# Designing a minibinder against a glyoxalase

The binder covers a surface built from β-strands and their neighbouring loops, including the target's N-terminus. The target is a glyoxalase from Pseudomonadota, and the binder is an 83-residue miniprotein.

Target sequence: MQSSLIAILPCNDLDRTEAFFVRLGFKREHDSSGDYRMLADGFGAQIHLNQAVEGWLVPGSNPFGLYLYRKDVDELATAFRDEIDAEPSDKPWGMYEFALNAPDDMLVRVGWPTHLR

Starting binder: MFGLIVELDDGEFSVRVIAENRKTGEEKIIDMDFDSSFSPEEIAEKIVKKFYEFAKKGFVAFLIPIDDDLLGPSPAGVKPVSH

The two are predicted to dock like this:
């Protein structure tokens, strides 16, 4: 069994944020509810979405990023090409990646280890 | 509120935190290593505190798990960024 890490992400609009992650291949897991949504992308990532307290999550100041390990980086970059400013590239932290803005200006990076490409 | 759930298979856990300043683009990279003396709850708490420390300084933080299966042996000449 491998260690795992699940981010719990506050959202101002749960439906909008879920729809964004569905475009990345996430699906609801069986114990999800309308107020606490558990999603998995089938590539090892799990996230939980919950409703942010009104006024606490300011989009231009959202300090929380999410990183997704996805071998299909290039396919995803193509699918999101109208929403990204830059194509995937090698980064100094050892990843080949690109970046997206999720709802609430949450920065999402999608990458794969450069040495495993 | 941002949170983390950590599950361990062997009692050691490592992550790489990448922080990017929203205004300047400055990037910081640190590795956080946890030996078997840390519970999953302690690990999650310490990582979340690190995220909020970066947030106070204007950074967005990202978490990259340092998973031995994904990182494997490095190719010759490729080194992890030190913490």
């Amino acid at each position: 069994m491998q260690s795992s890490l699940i981010a719990i992400l506050p959202c101002n609009d749960l439906d909008r944020t879920e729809a964004f992650f569905v475009r990345l291949g996430f699906k609801r897991e069986h114990d999800s509810s309308g107020d606490y949504r558990m999603l998995a992308d089938g590539f090892g990532a799990q996230i939980h979405l919950n409703q942010a307290v009104e006024g606490w999550l300011v989009p231009g100041s959202n300090p929380f990023g999410l990183y997704l390990y996805r071998k299909d980086v290039d396919e995803l970059a193509t699918a999101f090409r109208d929403e990204i400013d830059a194509e995937p590239s090698d980064k100094p932290w050892g990843m080949y990646e690109f970046a997206l803005n999720a709802p609430d200006d949450m920065l999402v990076r999608v990458g794969w280890p450069t040495h495993l490409r | 509120m941002f949170g983390l759930i950590v599950e361990l298979d062997d009692g050691e856990f490592s992550v790489r935190v990448i922080a990017e300043n929203r205004k300047t683009g400055e990037e910081k990279i640190i590795d956080m290593d946890f030996d078997s003396s840390f519970s999953p709850e302690e690990i999650a708490e310490k990582i979340v505190k690190k995220f909020y420390e970066f947030a106070k300084k204007g950074f967005v933080a990202f978490l990259i798990p340092i998973d031995d299966d994904l990182l494997g042996p490095s190719p010759a000449g490729v080194k992890p960024v030190s913490h």

All structures and effects on binding here come from a computer model, with nothing measured. Each mutant is made from, and compared with, the best design so far, called the current lead. Changes are always to the binder.

## 1. Glu7→Asn/Pro65→Lys/Leu71→Thr

Problem: Binder Glu7 in strand 1 pairs backbones with target Ser4, Pro65 in strand 4 makes a backbone hydrogen bond to target Tyr69, and loop residue Leu71 grazes target Tyr69 and His115. What comes of replacing all three?

Solution: The mutant outperforms the start in silico and becomes the current lead. The backbone bonds persist, while Asn7 adds a hydrogen bond to target Ser4 and contact with target Met1, and Lys65 meets target Leu5. These additions may help, but no single change can take the credit.

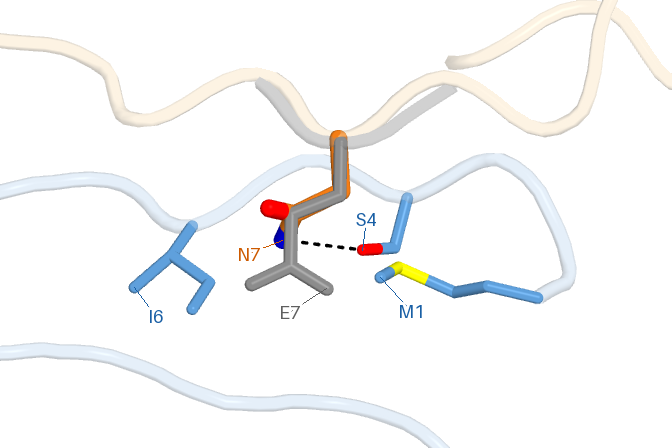
Glu7→Asn, with the old side chain gray, the new one orange, and target Met1, Ser4 and Ile6 blue. Only one of the repeated predictions is pictured each time, with dashes for its possible hydrogen bonds; the description keeps to bonds found in a majority of the models.

## 2. Asp9→Glu

Problem: Binder loop residue Asp9 rests against target Met1 and Gln2, with a backbone hydrogen bond to target Ser3. Does a longer acid matter?

Solution: It ranks about level, so Asp9 stays. Glu9 keeps those contacts and adds a hydrogen bond to the backbone of target Met1, perhaps worth little at a flexible chain end.

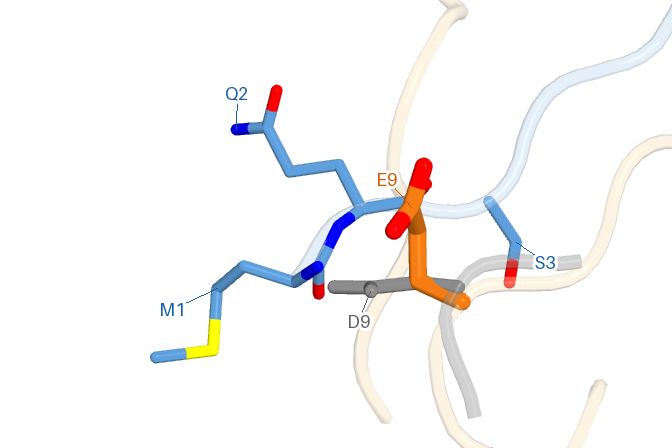
Asp9→Glu beside target Met1, Gln2 and Ser3.

## 3. Leu63→Lys

Problem: In strand 4, binder Leu63 lies against target Leu5. How does lysine fare here?

Solution: It ranks worse and is dropped. Lys63 still touches target Leu5, but probably brings a charge into nonpolar surroundings. Binder Arg16 also loses its bond to target Trp93.

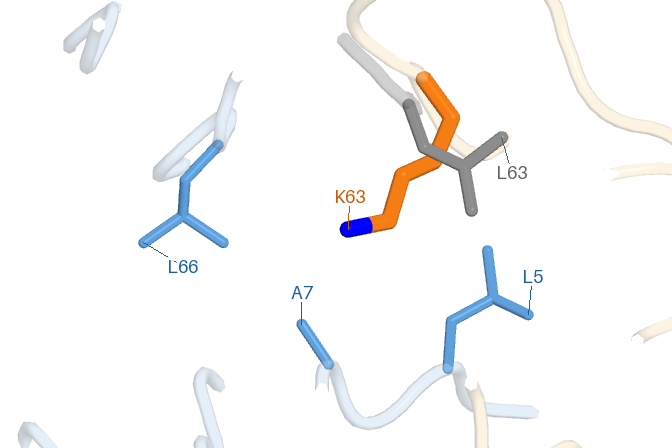
Leu63→Lys with target Leu5, Ala7 and Leu66.

## 4. Met1→Leu/Ile18→Val/Asp69→Met

Problem: Binder Met1 skims a patch including target Pro10 and Trp56, Ile18 in strand 2 contacts target Trp93, and loop residue Asp69 brushes target His115 and Leu116. What do three nonpolar replacements do?

Solution: The mutant is far inferior by the score and is discarded. Leu1 meets target Trp56, Val18 retains target Trp93, and Met69 gains a backbone hydrogen bond to target His115. Binder Phe51 replaces Tyr52 against target Phe64. These contacts do not explain so large a fall.

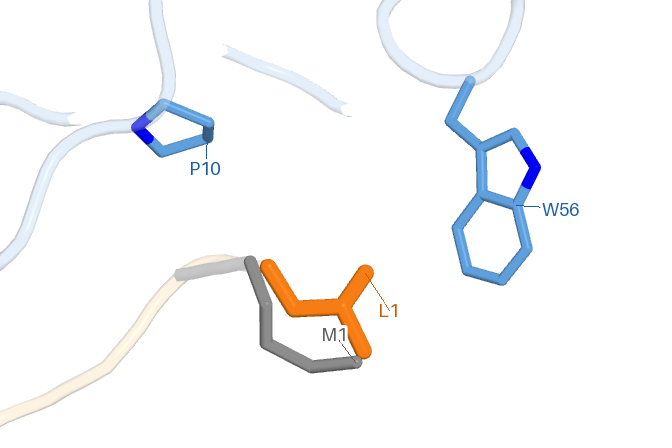
Met1→Leu near target Pro10 and Trp56.

## 5. Leu70→Asn

Problem: From a binder loop, Leu70 nestles against target Tyr69, Trp112 and Pro113. What happens with a polar side chain of similar size?

Solution: The change is expected to hurt, and Leu70 stays. Asn70 finds no lasting partner, and binder Ile64 loses target Tyr69. This cluster of rings likely prefers a hydrocarbon to an amide, which costs energy to pull out of water.

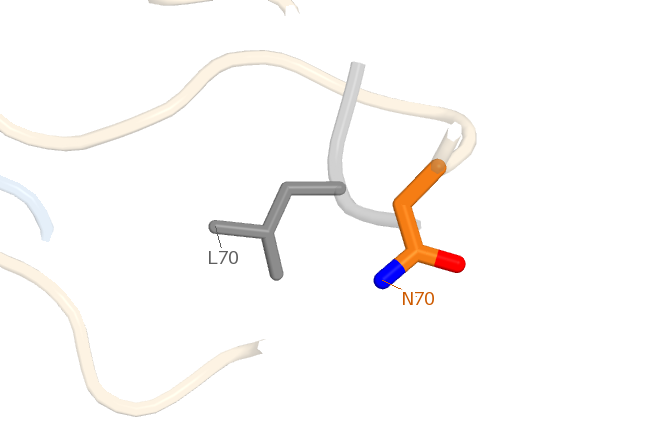
Leu70→Asn, with the old binder laid onto the new pose.

## 6. Phe2→Glu

Problem: Just before strand 1, binder Phe2 sits against target Leu9, Pro10 and Phe64. What if an acid replaces the ring?

Solution: The mutant ranks far worse and is rejected. The model cannot place it with confidence, so its contacts are unknown. Plausibly, the charge is incompatible with this greasy patch.

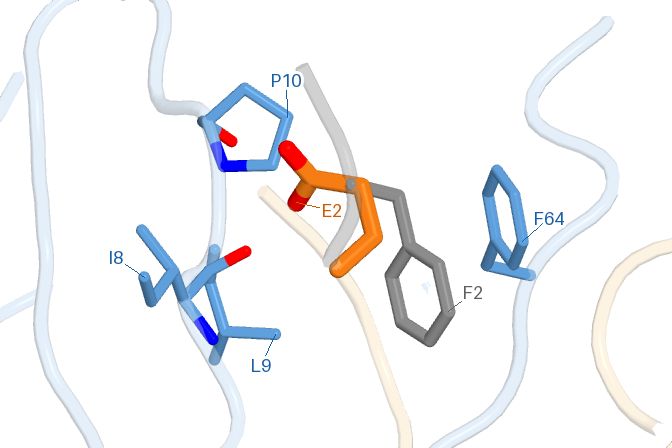
Phe2→Glu with target Ile8, Leu9, Pro10 and Phe64.

## 7. Gly3→Met/Ile18→Tyr/Leu70→Trp

Problem: Binder Gly3 in strand 1 pairs backbones with target Ile8, Ile18 touches target Trp93, and Leu70 meets target Tyr69, Trp112 and Pro113. What does enlarging all three do?

Solution: The mutant underperforms in silico and is set aside. Met3 adds packing against target Ile8, but Tyr18 only grazes target Trp93 and Arg109, and Trp70 retains just target Tyr69. The larger rings may fit poorly, though the changes cannot be separated.

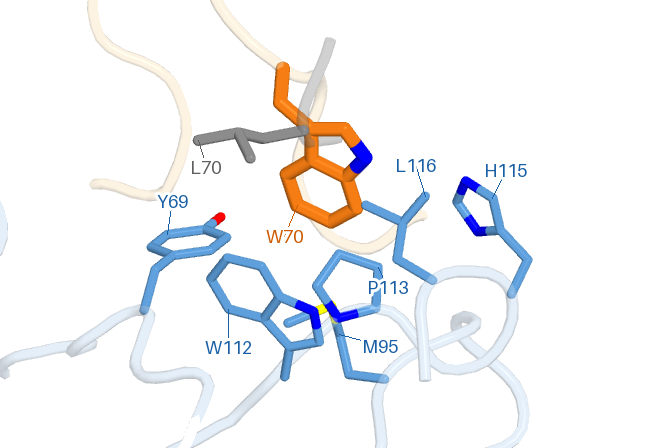
Leu70→Trp among target Tyr69, Met95, Trp112 and Pro113.

## 8. Phe13→Tyr/Ala55→Leu

Problem: Binder Phe13 in strand 2 covers target Ser3 and Leu5, while Ala55 in the helix touches target Pro63. How do an extra hydroxyl and a longer side chain fare?

Solution: Together they rank worse, and neither is kept. Tyr13 holds the same partners and Leu55 adds target Ser61, but binder Phe62 loses target Leu66. The extra bulk may shift the fit, even as new contacts appear.

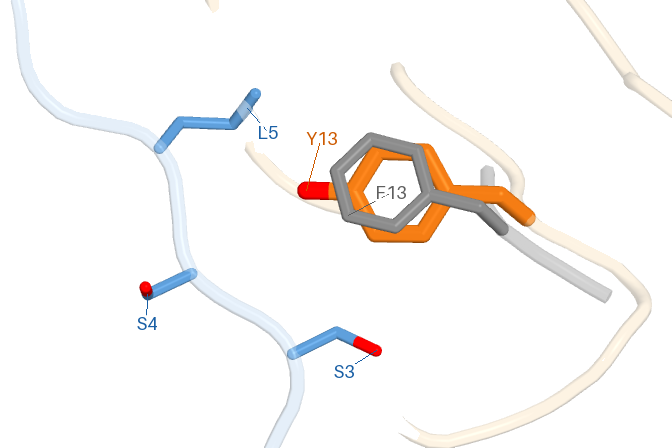
Phe13→Tyr beside target Ser3, Ser4 and Leu5.

## 9. Asn7→Lys

Problem: Binder Asn7 touches target Met1 and bonds to target Ser4 through both backbone and side chain. What does lysine change?

Solution: The score hardly moves, and Asn7 stays. Lys7 rests against target Ser4 and keeps the backbone pairing, suggesting that asparagine's extra hydrogen bond is dispensable.

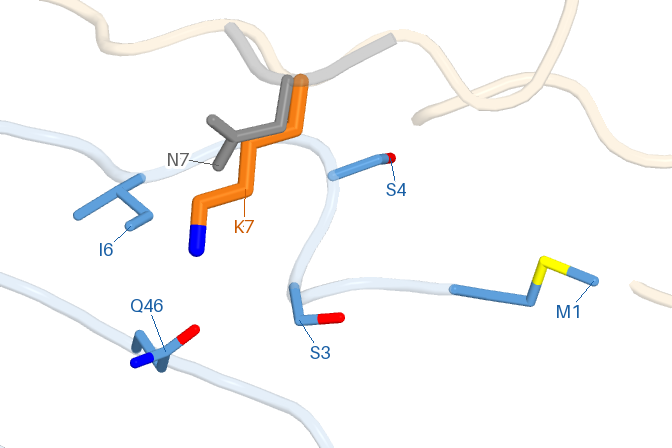
Asn7→Lys with target Met1, Ser3, Ser4, Ile6 and Gln46.

## 10. Ile5→Leu/Leu70→Asn

Problem: Binder Ile5 in strand 1 pairs backbones with target Ile6 and touches target Ile8. Leu70 lies against target Tyr69, Trp112 and Pro113. How do these changes combine?

Solution: The pair is inferior by the score and is dropped. Binder Leu5 adds packing against target Ile6, while Asn70 merely brushes target Leu116, and binder Ile64 and Lys65 lose target Tyr69. Asn70 ranks worse alone, so it may account for this result.

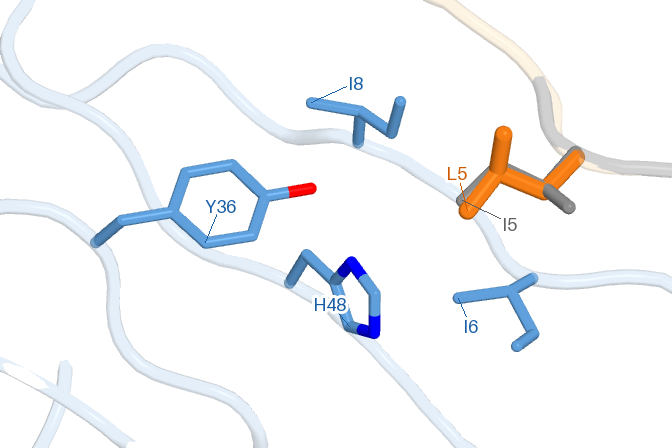
Ile5→Leu with target Ile6, Ile8, Tyr36 and His48.

## 11. Phe2→Val/Glu20→Ile

Problem: Binder Phe2 contacts target Leu9, Pro10 and Phe64, and Glu20 in strand 2 forms a salt bridge with target Arg109. What do two branched hydrocarbons offer?

Solution: They are expected to hurt, so the current lead stands. Val2 no longer reaches target Leu9, and Ile20 trades the salt bridge for packing against target Trp93 and Arg109. Either loss could be responsible.

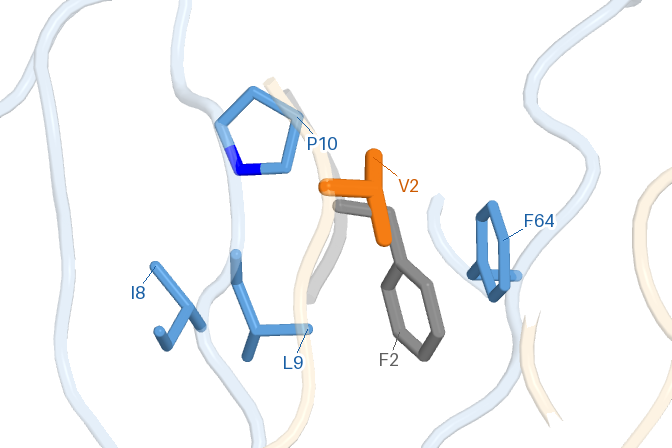
Phe2→Val near target Ile8, Leu9, Pro10 and Phe64.

## 12. Ile5→Leu/Asn7→Glu

Problem: Binder Ile5 and Asn7 pair with target Ile6 and Ser4 and touch target Ile8 and Met1, respectively. What if the first becomes leucine and the second returns to glutamate?

Solution: The mutant underperforms in silico and is not kept. The hydrogen bonds survive, though Glu7 loses target Met1. Lys7 loses it too without penalty, so the contacts leave this result unexplained.

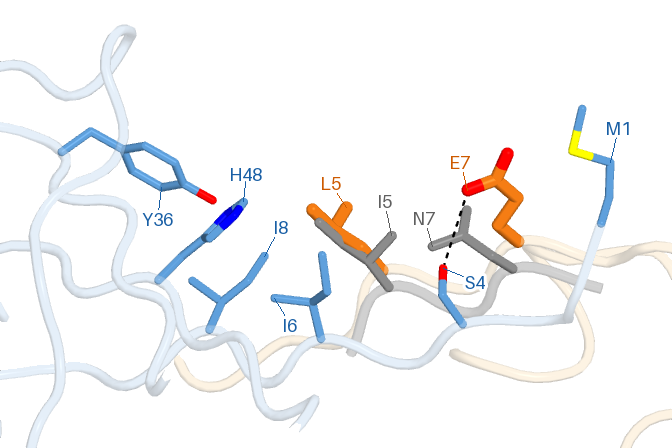
Ile5→Leu/Asn7→Glu along target Met1, Ser4, Ile6 and Ile8.

## 13. Arg16→Lys

Problem: Binder Arg16 in strand 2 donates a hydrogen bond to the backbone of target Trp93. How does another positive residue compare?

Solution: Lysine ranks worse, and Arg16 stays. Lys16 makes no persistent contact with the target, possibly because it lacks arginine's reach and broad hydrogen-bonding tip.

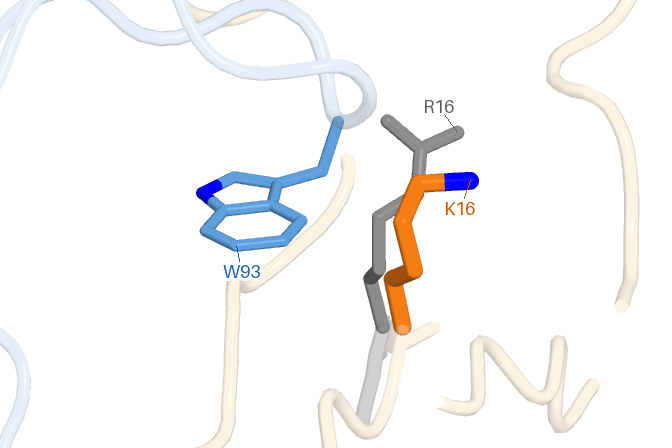
Arg16→Lys beside target Trp93.

## 14. Met1→Lys/Phe2→Met/Phe62→Tyr

Problem: Binder Met1 grazes the area around target Trp56, and Phe2 meets target Leu9, Pro10 and Phe64. In binder strand 4, Phe62 spans target Gly65, Leu66, Leu107 and Arg109. What follows from changing all three?

Solution: By the score the mutant is inferior, and it is discarded. Lys1 reaches target Trp56, but Met2 keeps only target Phe64, and Tyr62 loses target Leu66. Thinner nonpolar packing is a likely cause.

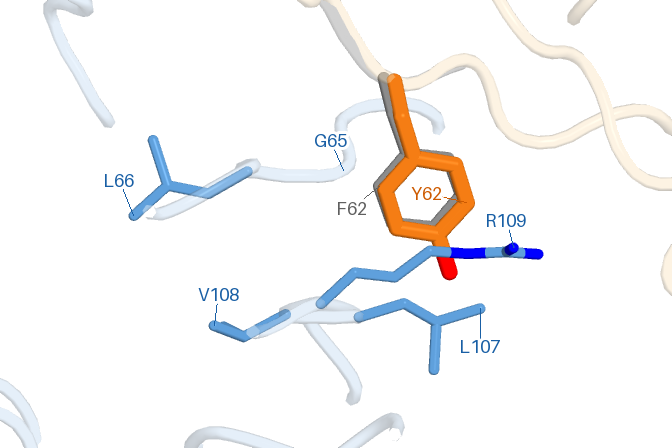
Phe62→Tyr over target Gly65, Leu66, Leu107 and Arg109.

## 15. Ile18→Val/Ala61→Val

Problem: Binder Ile18 touches target Trp93, while Ala61 in strand 4 pairs backbones with target Pro63 and Gly65. What does valine do at both positions?

Solution: The pair ranks better and becomes the current lead. Val61 keeps the pairing, and binder Phe51 gains target Pro63, while binder Val18, Arg16 and Glu27 all let go of target Trp93. Valine's preference for strands may steady position 61, but neither change is tested alone.

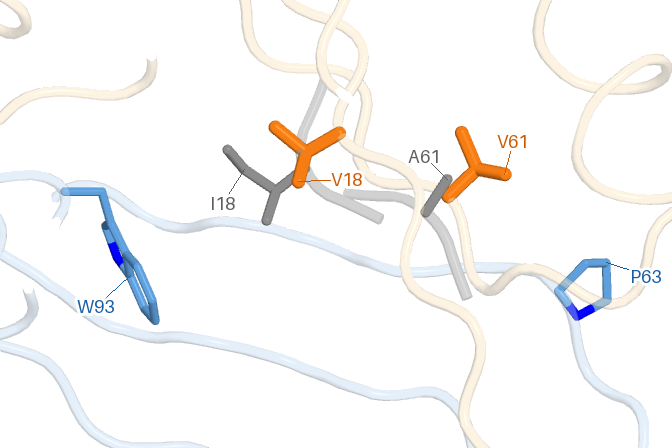
Ile18→Val/Ala61→Val with target Pro63 and Trp93.

## 16. Phe2→Trp

Problem: In the current lead, binder Phe2 touches target Pro10 and Phe64. How does a larger aromatic fare?

Solution: Tryptophan is superior by the score and is carried forward. It keeps both partners and adds target Leu9, Trp56, Leu57 and Pro63. Its broad ring probably fills this nonpolar patch more fully, consistent with the poorer mutants carrying glutamate, valine or methionine here.

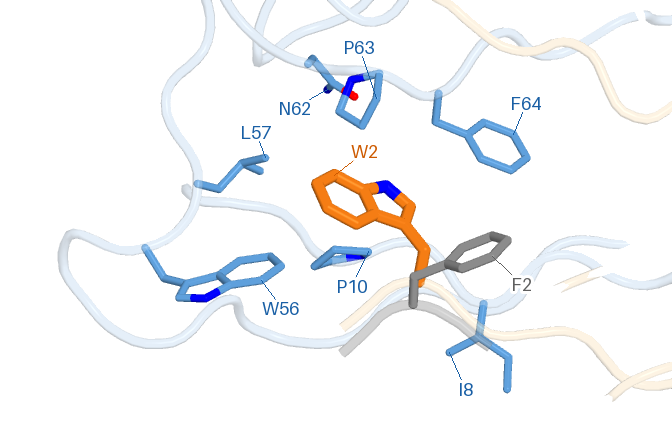
Phe2→Trp among target Pro10, Trp56, Leu57, Pro63 and Phe64.

## 17. Phe51→Glu

Problem: On the binder's helix, Phe51 lies against target Pro63 and Phe64. What does glutamate do here?

Solution: It underperforms heavily in silico, so Phe51 stays. Glu51 only skims target Phe64, and binder Trp2 loses target Leu57 and Pro63. The two binder rings appear to cover one patch together, which a charge would disturb.

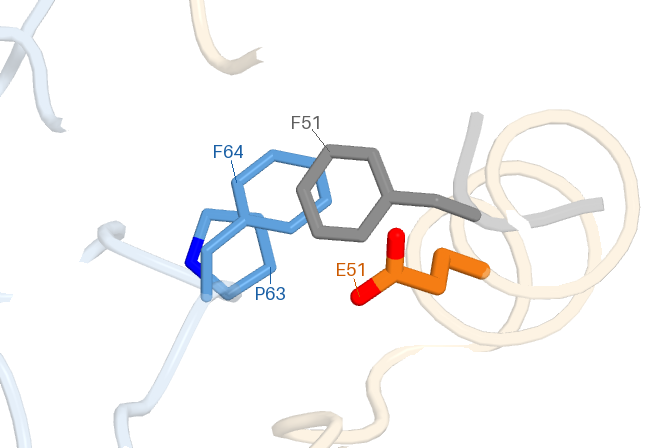
Phe51→Glu beside target Pro63 and Phe64.

## 18. Asp9→Tyr/Asp69→Leu

Problem: Binder Asp9 contacts target Met1, Gln2 and Ser3, while Asp69 brushes target Pro113, His115 and Leu116. What happens when both loop acids are replaced?

Solution: The mutant ranks far worse and is dropped. Tyr9 stays at the target's N-terminus, Leu69 meets target Gly94 and Met95, and binder Trp2 loses target Trp56, Leu57 and Pro63. The binder may have shifted at that anchor's expense.

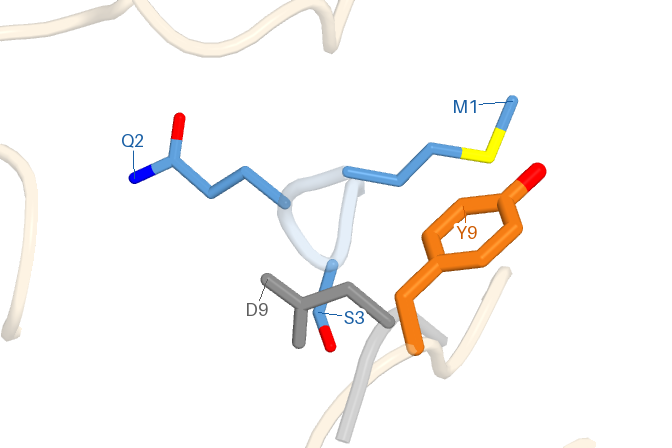
Asp9→Tyr with target Met1, Gln2 and Ser3.

## The best design

Mutant 16 is the best overall and ranks far better than the start, with a confidently predicted interface. It carries Phe2→Trp/Glu7→Asn/Ile18→Val/Ala61→Val/Pro65→Lys/Leu71→Thr.

Final binder: MWGLIVNLDDGEFSVRVVAENRKTGEEKIIDMDFDSSFSPEEIAEKIVKKFYEFAKKGFVVFLIKIDDDLTGPSPAGVKPVSH

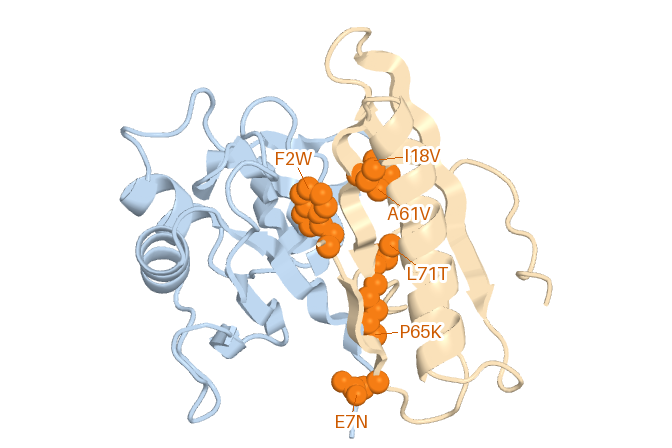
The final complex, with the target pale blue, the binder pale orange, and side chains that differ from the start as orange spheres.

## What this target wants

The predictions favor a binder that pairs backbones with the target in two places: binder positions 3, 5 and 7 with target Ile8, Ile6 and Ser4, and binder position 61 with target Pro63 and Gly65. Asparagine and lysine rank alike at position 7, as do aspartate and glutamate at nearby position 9. Valine at 61 is favored in combination with valine at 18.

Among side chains, the predictions most clearly favor aromatic cover around target Pro10, Pro63 and Phe64, from binder Trp2 and Phe51. They also favor leucine at 63 against target Leu5, and at 70 against target Tyr69, Trp112 and Pro113. The best design retains binder Phe62 and the salt bridge from Glu20 to target Arg109, though neither is tested alone. Arginine outranks lysine at 16, yet its bond to target Trp93 is absent from the final interface.

The main things to avoid are acids at binder positions 2 and 51, lysine at 63, and asparagine at 70. Both mutants with a nonpolar replacement for binder Asp69 rank far worse, so that change also deserves caution, although it never appears alone.